# Mutating a nanobody against a Vibrio winged helix domain-containing protein

The target, a winged helix domain-containing protein from an unclassified Vibrio (possibly a single domain of it), has the sequence: DIVAPEPLWNAEEVCNHLASQGEIYKVSGLKALYHEVEANVAYINGEVIRVDENDSALLTSLCNEPVITSEQTVSPSGIALITDLVNKGYWFIEE

The binder, a nanobody (VHH), starts as: QVQLQESGGGLVQAGGSLRLSCAASGNPSSLALMGWYRQAPGKEREFVAAIIVNGNTNYADSVKGRFTISRDNAKNTVYLQMNSLKPEDTAVYYCASGVPYYWGQGTQVTVSS

Modelled complex:
């Protein structure tokens, strides 16, 4: 089930969670699929997600891996994207 | 609120080195993610490097192996060590915090051939 968190997370909270070796999990059964031609484009729960080329590796991890760790997500724009996905309920942080 | 002050820019010959500093003040939780961006004349600002409070780093491909970002948490200061400089590194370098929420004033780096 896709359920947005309440209250929403801000990017600083997400960054601090990852910095403390926290993990962020993809919701079971969520579809996240690469664009076949453009490495910086994906479809996540039917939405088109386009990133800067610097964040293409993060996008690959989002599609292929069930969990996000700080290894994939150091860049500022990567943190912003992850925060958006958490607030849409596509990924989640366990408390 | 966060305030950011860059220093260390200047003129350097190709192949040389410079070290930029960014002194930060403000709410510590707003300083968890710090980074450097740059903007050359007539071009869009581009990401250079980022570091989070735990020391993890990320770099643009164009600078990997030549630039090193670091931080001194006791001084709330972030550094960019720039080695093997090339004329295409010429730009105004900006310190930023957050994603980003706050920007410094910028410091000019000019690399002459």
């Amino acid at each position: 089930d896709i359920v947005a968190p309440e209250p929403l997370w801000n990017a600083e909270e997400v960054c601090n969670h990852l910095a403390s070796q926290g993990e962020i999990y993809k919701v079971s059964g969520l579809k996240a699929l690469y664009h076949e031609v453009e490495a910086n484009v994906a479809y996540i729960n039917g939405e088109v997600i386009r990133v800067d080329e610097n964040d293409s590796a993060l996008l690959t991890s989002l599609c292929n891996e069930p969990v996000i760790t700080s290894e994939q997500t150091v860049s500022p724009s990567g943190i912003a994207l992850i925060t958006d996905l958490v607030n849409k309920g596509y990924w989640f942080i366990e408390e | 609120q966060v305030q950011l002050q860059e220093s260390g820019g200047g003129l350097v010959q190709a192949g040389g080195s410079l070290r930029l500093s960014c002194a930060a003040s403000g709410n510590p939780s707003s300083l968890a993610l710090m980074g450097w961006y740059r903007q050359a004349p007539g071009k869009e600002r581009e990401f250079v490097a980022a570091i989070i409070v735990n020391g993890n780093t990320n770099y643009a491909d164009s600078v990997k192996g030549r630039f090193t970002i670091s931080r001194d948490n006791a001084k709330n200061t972030v550094y960019l060590q720039m080695n093997s400089l090339k004329p295409e590194d010429t730009a105004v370098y900006y310190c930023a915090s957050g994603v980003p929420y706050y920007w410094g004033q910028g410091t000019q780096v000019t690399v002459s051939s």

The site includes a helical stretch of the target from Ala11 to Ala19, loops around Asn54 and from Ser70 to Ser75, and helical Pro76 and Ile79. Initially, the binder's CDR1 reaches target Glu12, Pro76 and Ile79, its CDR2 spans from Ala19 to both loops, and its CDR3 lies against Ala11 and Pro76.

Numbering is sequential along each chain and follows no antibody scheme. All structures and effects on binding described here come from structure prediction, with no laboratory testing. Each round mutates the best design so far, called the parent sequence.

## Round 1: I52L

I52L, in CDR2, outperforms the starting design in silico and is carried forward. Ile52 rests against target Cys15, Ala19 and Val74, whereas leucine trades Cys15 for Leu18. Binder Leu33 also picks up target Cys15 and Val74, and binder Ser29 gains a hydrogen bond to Glu12. Moving the side chain's branch point outward may let the hydrophobic surfaces settle together.

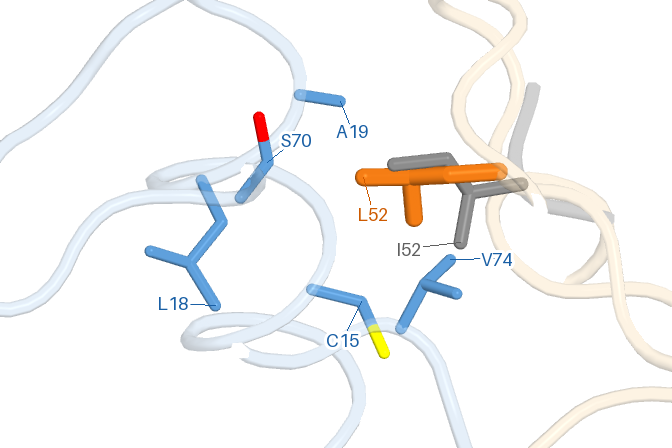
I52L beside target Cys15, Leu18, Ala19 and Val74, with the old side chain gray, the new one orange and target residues blue. Here and below, any dashes link polar atoms that lie close in one sampled model; the text follows the consensus of the predictions, so the two can differ.

## Round 2: N58Q

The predicted effect of N58Q, in CDR2, is positive, and it joins the parent sequence. Where Asn58 only touches target Val74, glutamine hydrogen-bonds to the backbone of target Asn54, Val74 and Ser75. The extra methylene probably brings the amide within reach of both loops, outweighing the loss of binder Ser29's bond to Glu12.

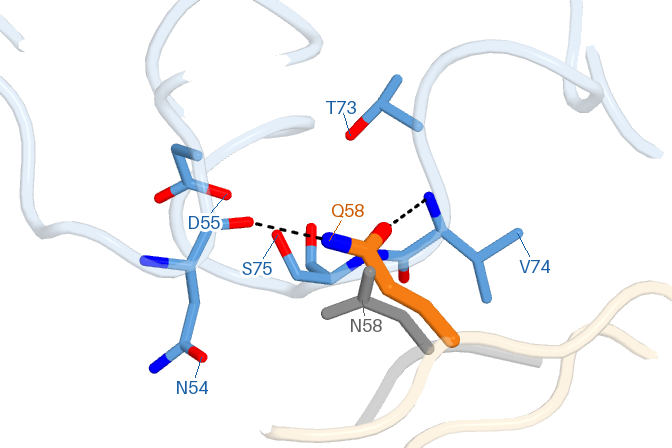
N58Q with target Asn54, Val74 and Ser75.

## Round 3: S30H/N54I

S30H/N54I underperforms the parent sequence by a wide margin in silico. In CDR1, His30 loses serine's hydrogen bond to target Glu12 and finds no stable partner. In CDR2, binder Asn54 touches target Ala19 and hydrogen-bonds to Ser70, while isoleucine, lacking a polar side chain, meets Cys15 instead. Neither mutation can be blamed separately.

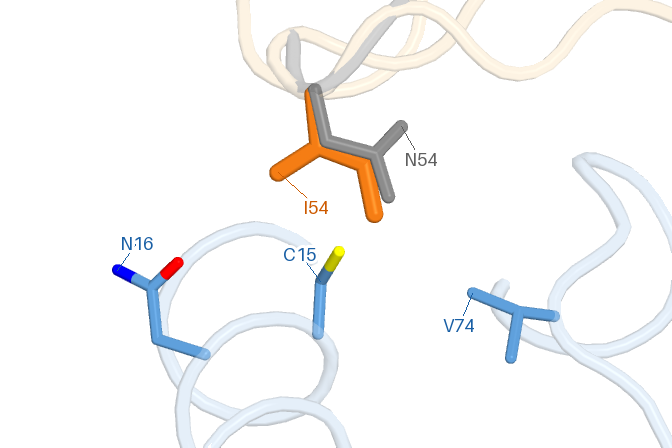
N54I near target Cys15, Asn16 and Val74, with the old binder superimposed on the new pose.

## Round 4: Q58V

Q58V has a strongly negative predicted effect, and the binder can no longer be placed reliably on the target. Short, nonpolar valine cannot reproduce glutamine's hydrogen bonds to the target backbone, which suggests that those bonds help anchor the complex.

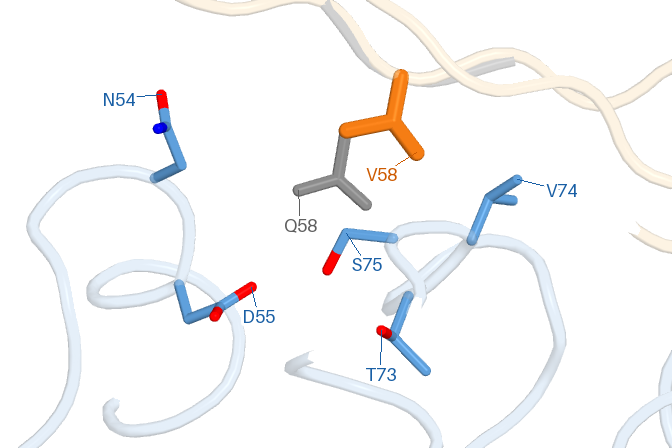
Q58V laid onto the parent's pose, near target Asn54, Val74 and Ser75.

## Round 5: L52Y/N56T

In silico, the CDR2 pair L52Y/N56T greatly underperforms. Tyr52 gives up leucine's contact with target Leu18 and extends to Ser70, Val74 and the Thr73 backbone. Thr56 still hydrogen-bonds to target Ser70 but loses asparagine's bond to its backbone. Binder Leu33 leaves target Pro76 and Ile79, so the bulky ring may be shifting the interface, although its role is not isolated.

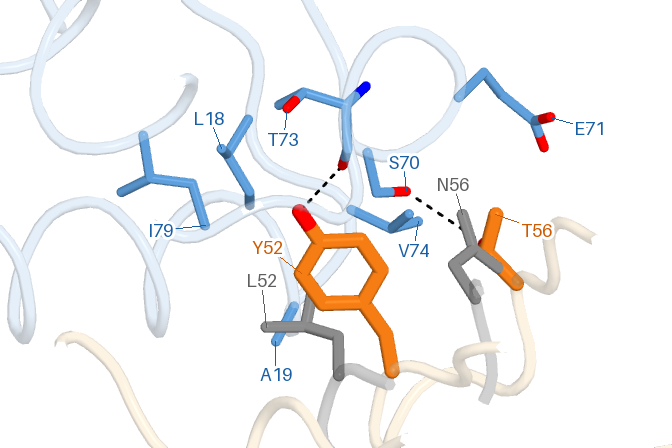
L52Y/N56T among target Leu18, Ala19, Ser70, Thr73 and Val74.

## Round 6: A32F/Y101T

For A32F/Y101T, the predicted effect is large and negative. In CDR1, Ala32 only grazes target Cys15 and Asn16, while phenylalanine presses against Cys15 and Ala19. In CDR3, Thr101 loses tyrosine's contact with target Pro76. Binder Leu33 also parts from Val74 and Ile79, so the new packing appears to come at the expense of the old.

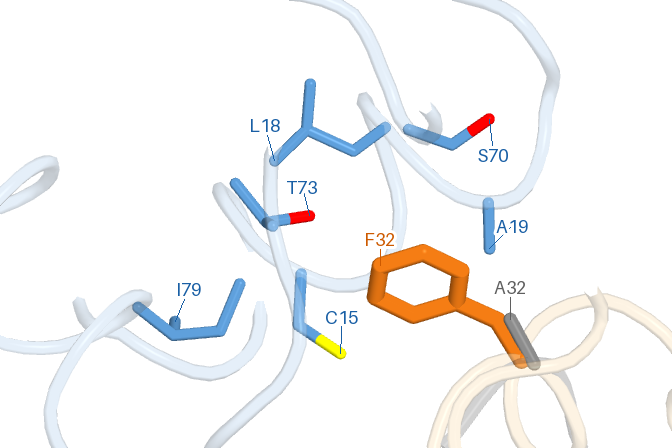
A32F near target Cys15, Leu18 and Ala19, with the old binder superimposed on the new pose.

## Round 7: L52N

L52N underperforms severely in silico, yielding no dependable binding arrangement. Asparagine is close to leucine in size, so polarity is the likely problem: an amide is a poor match for the nonpolar side chains of target Leu18 and Ala19.

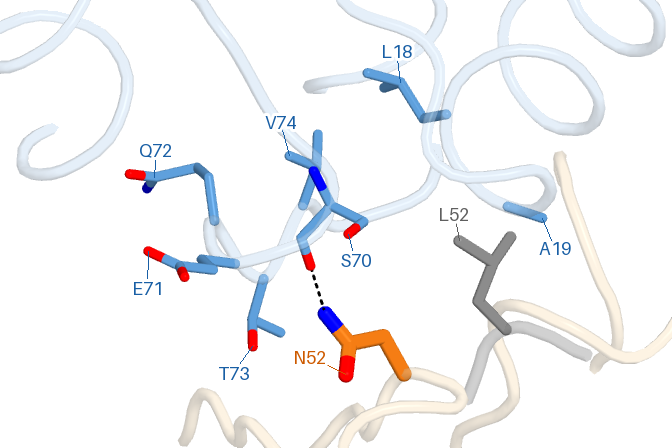
L52N with target Leu18, Ala19, Ser70 and Val74.

## Round 8: S30D

The predicted effect of S30D is negative. Serine's hydrogen bond to target Glu12 gives way to a carboxylate close to that same acidic residue, and repulsion plausibly follows. Neighboring binder Ser29 also loses its backbone hydrogen bond to target Asn16.

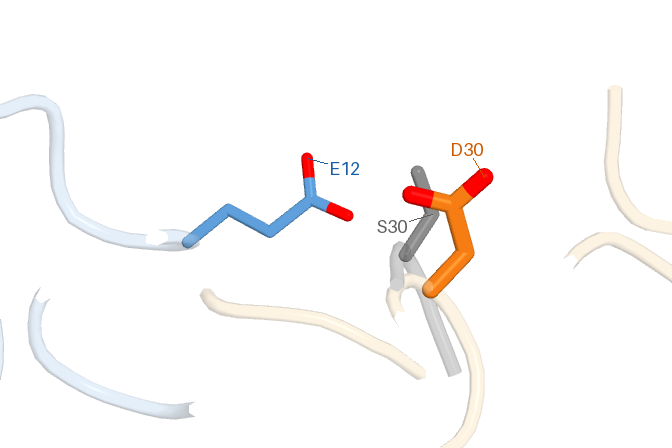
S30D beside target Glu12.

## Round 9: A50L

A50L, in CDR2, heavily underperforms in silico, and the binder's position becomes uncertain. Alanine's methyl group already meets target Val74, so there may be no room for leucine, despite its compatible hydrophobic character.

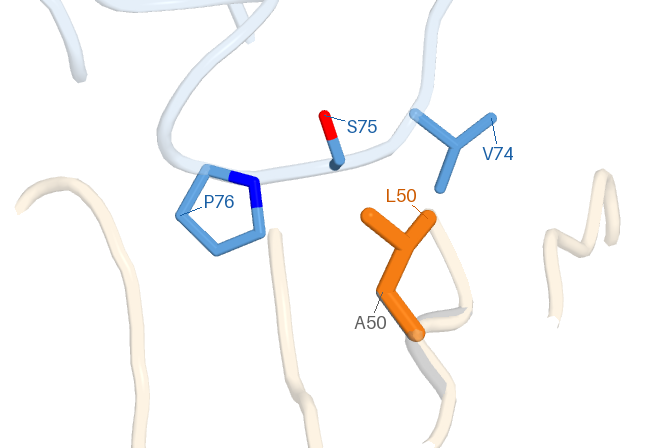
A50L laid onto the parent's pose, near target Val74, Ser75 and Pro76.

## Round 10: L33D

With L33D, in CDR1, the predicted effect is sharply negative, and no well-defined complex emerges. Leu33 covers a hydrophobic patch formed by target Cys15, Val74, Pro76 and Ile79. Aspartate would presumably forfeit that packing and bury a charge without a partner.

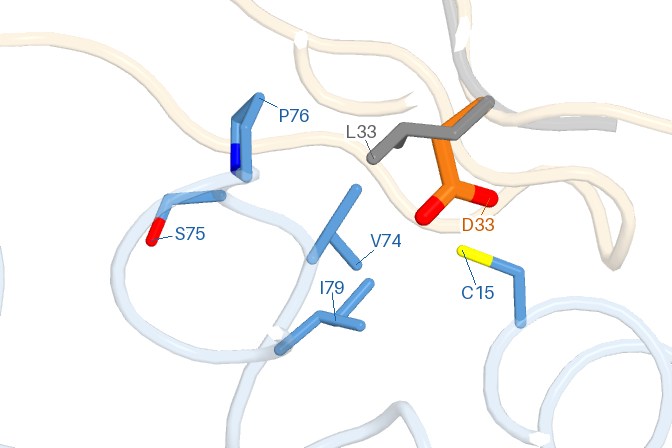
L33D laid onto the parent's pose, near target Cys15, Val74, Pro76 and Ile79.

## Round 11: N54G

N54G underperforms the parent sequence in silico. Removing the binder's side chain removes both its contact with target Ala19 and its hydrogen bond to Ser70. Glycine makes no lasting contact in return and may also loosen CDR2.

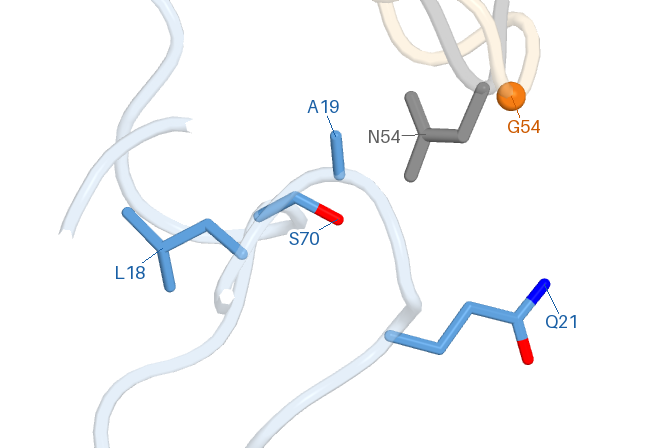
N54G with target Ala19, Gln21 and Ser70.

## Round 12: L52I

The reversion L52I has a negative predicted effect, in agreement with round 1. Isoleucine keeps target Leu18 and Ala19 and adds Val74, so its own contacts do not explain the result. The cost may lie elsewhere, as binder Ser29 loses its bond to target Asn16 and binder Asn54 leaves Ala19.

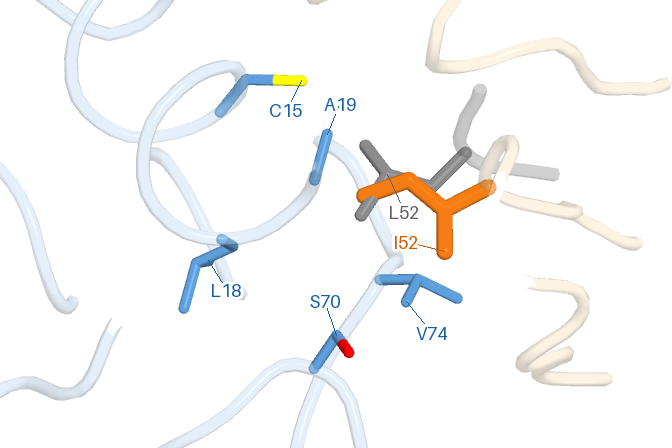
L52I among target Cys15, Leu18, Ala19 and Val74.

## Round 13: S29D

S29D, in CDR1, is about neutral in silico and is not retained. Serine and aspartate make the same backbone hydrogen bond to target Asn16, which probably explains why a charge disfavored at binder position 30 is tolerated here.

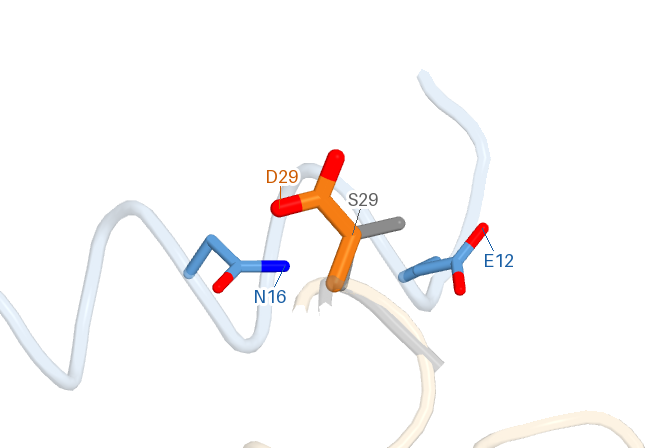
S29D beside target Glu12 and Asn16.

## Round 14: Q58N/V99P

The predicted effect of Q58N/V99P is negative. The shorter Asn58 keeps the hydrogen bond to the backbone of target Val74 but loses those to target Asn54 and Ser75. In CDR3, Pro99 retains target Ala11 and exchanges Pro76 for Cys15 and Ile79. Round 2 suggests that the shorter amide contributes, while proline's share is unknown.

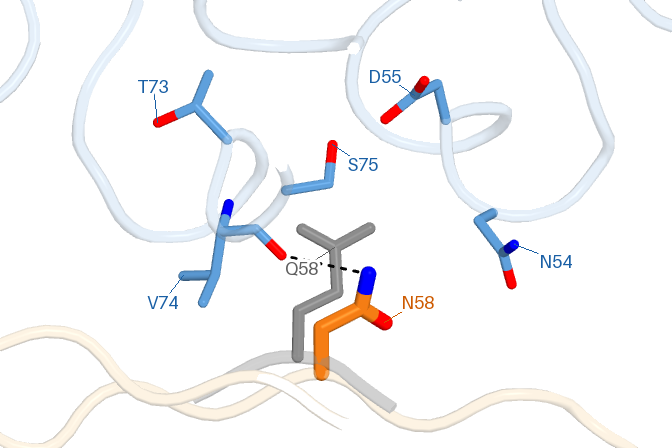
Q58N with target Asn54, Val74 and Ser75.

## Round 15: S29G/S30L

S29G/S30L roughly matches the parent sequence in silico and is set aside. Gly29 only brushes target Asn16, losing the backbone hydrogen bond, and Leu30 lies against Glu12 in place of serine's bond. These polar contacts therefore seem dispensable, or replaceable by packing.

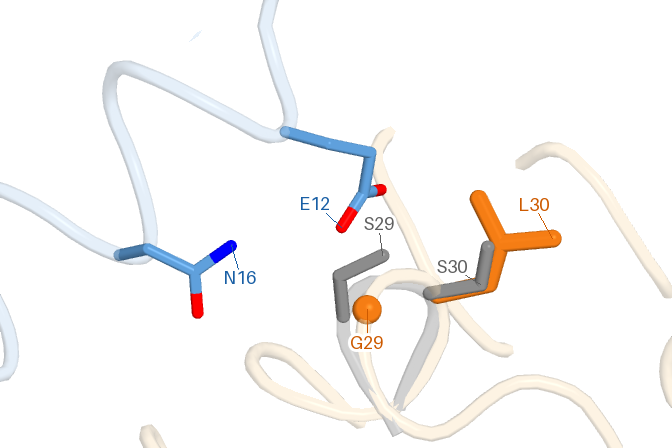
S29G/S30L near target Glu12 and Asn16.

## Round 16: N54Y

N54Y underperforms drastically in silico, leaving the binding mode unresolved. Tyrosine may be too large for the space by target Ala19 and Ser70 that asparagine occupies.

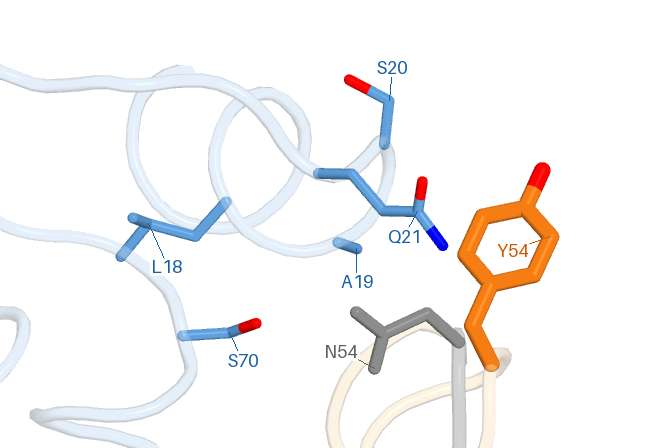
N54Y with target Ala19, Ser20, Gln21 and Ser70.

## Round 17: N54T

For N54T, the predicted effect is negative. Threonine preserves the contact with target Ala19 but not the hydrogen bond to Ser70, and CDR1 loses its bonds to target Glu12 and Asn16. Together with the glycine and isoleucine variants, this points to the Ser70 bond as asparagine's useful feature.

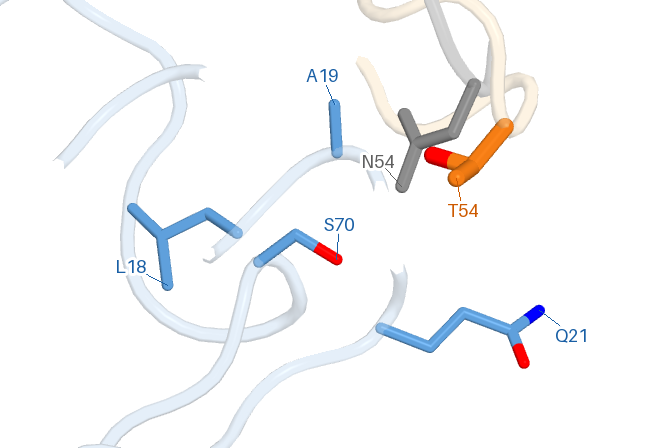
N54T beside target Leu18, Ala19 and Ser70.

## Round 18: P100E/Y101K

P100E/Y101K, in CDR3, outperforms the parent sequence in silico and is kept. Pro100 has no consistent contact, whereas Glu100 lies against target Pro76, previously touched by Tyr101. Lys101 rests on target Glu12, with which binder Val99 gains packing and a backbone hydrogen bond. Lysine's charge may suit this acidic residue, but no salt bridge is evident, and neither mutation is tested alone. The gain comes despite lost contacts between binder Ser30, Leu33 and Asn54 and target Glu12, Ile79 and Ala19, respectively.

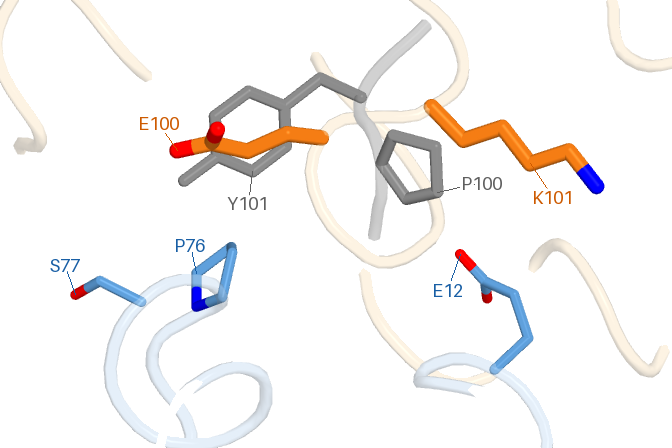
P100E/Y101K with target Glu12, Pro76 and Ser77.

## The resulting design

The best design carries I52L/N58Q/P100E/Y101K. It far outperforms the starting design in silico, and its interface is predicted with confidence.

Its sequence is: QVQLQESGGGLVQAGGSLRLSCAASGNPSSLALMGWYRQAPGKEREFVAAILVNGNTQYADSVKGRFTISRDNAKNTVYLQMNSLKPEDTAVYYCASGVEKYWGQGTQVTVSS

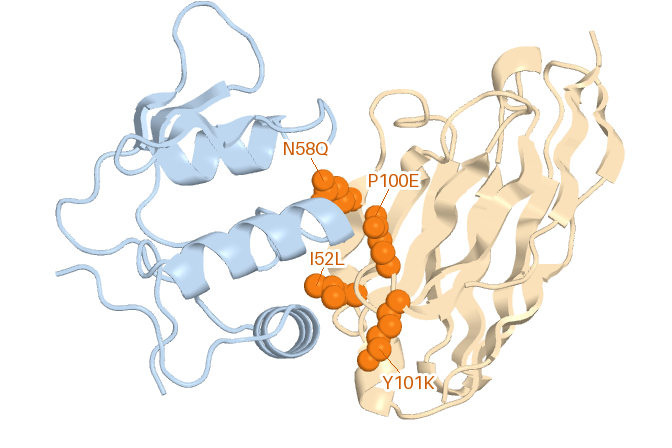
The whole final complex, with the target pale blue, the binder pale orange and the side chains of I52L/N58Q/P100E/Y101K as orange spheres.

## What the predictions favor

The predictions favor a closely fitted hydrophobic center. Binder Leu33 covers target Cys15, Val74 and Pro76, Leu52 meets Ala19 and Val74, and framework Tyr37 and Phe47 flank Pro76. Around this center, they favor amides of suitable length: binder Gln58 for the backbone of both target loops, and binder Asn54 and Asn56 for Ser70. In CDR3, Val99 and the Glu100/Lys101 pair span target Ala11, Glu12 and Pro76.

Binder position 29 tolerates change, and position 30 appears to accept leucine, but an acid there, next to target Glu12, is disfavored. The predictions also argue against charge at binder position 33, bulk at 50, a polar or beta-branched residue at 52, replacing the asparagine at 54, and shortening the glutamine at 58.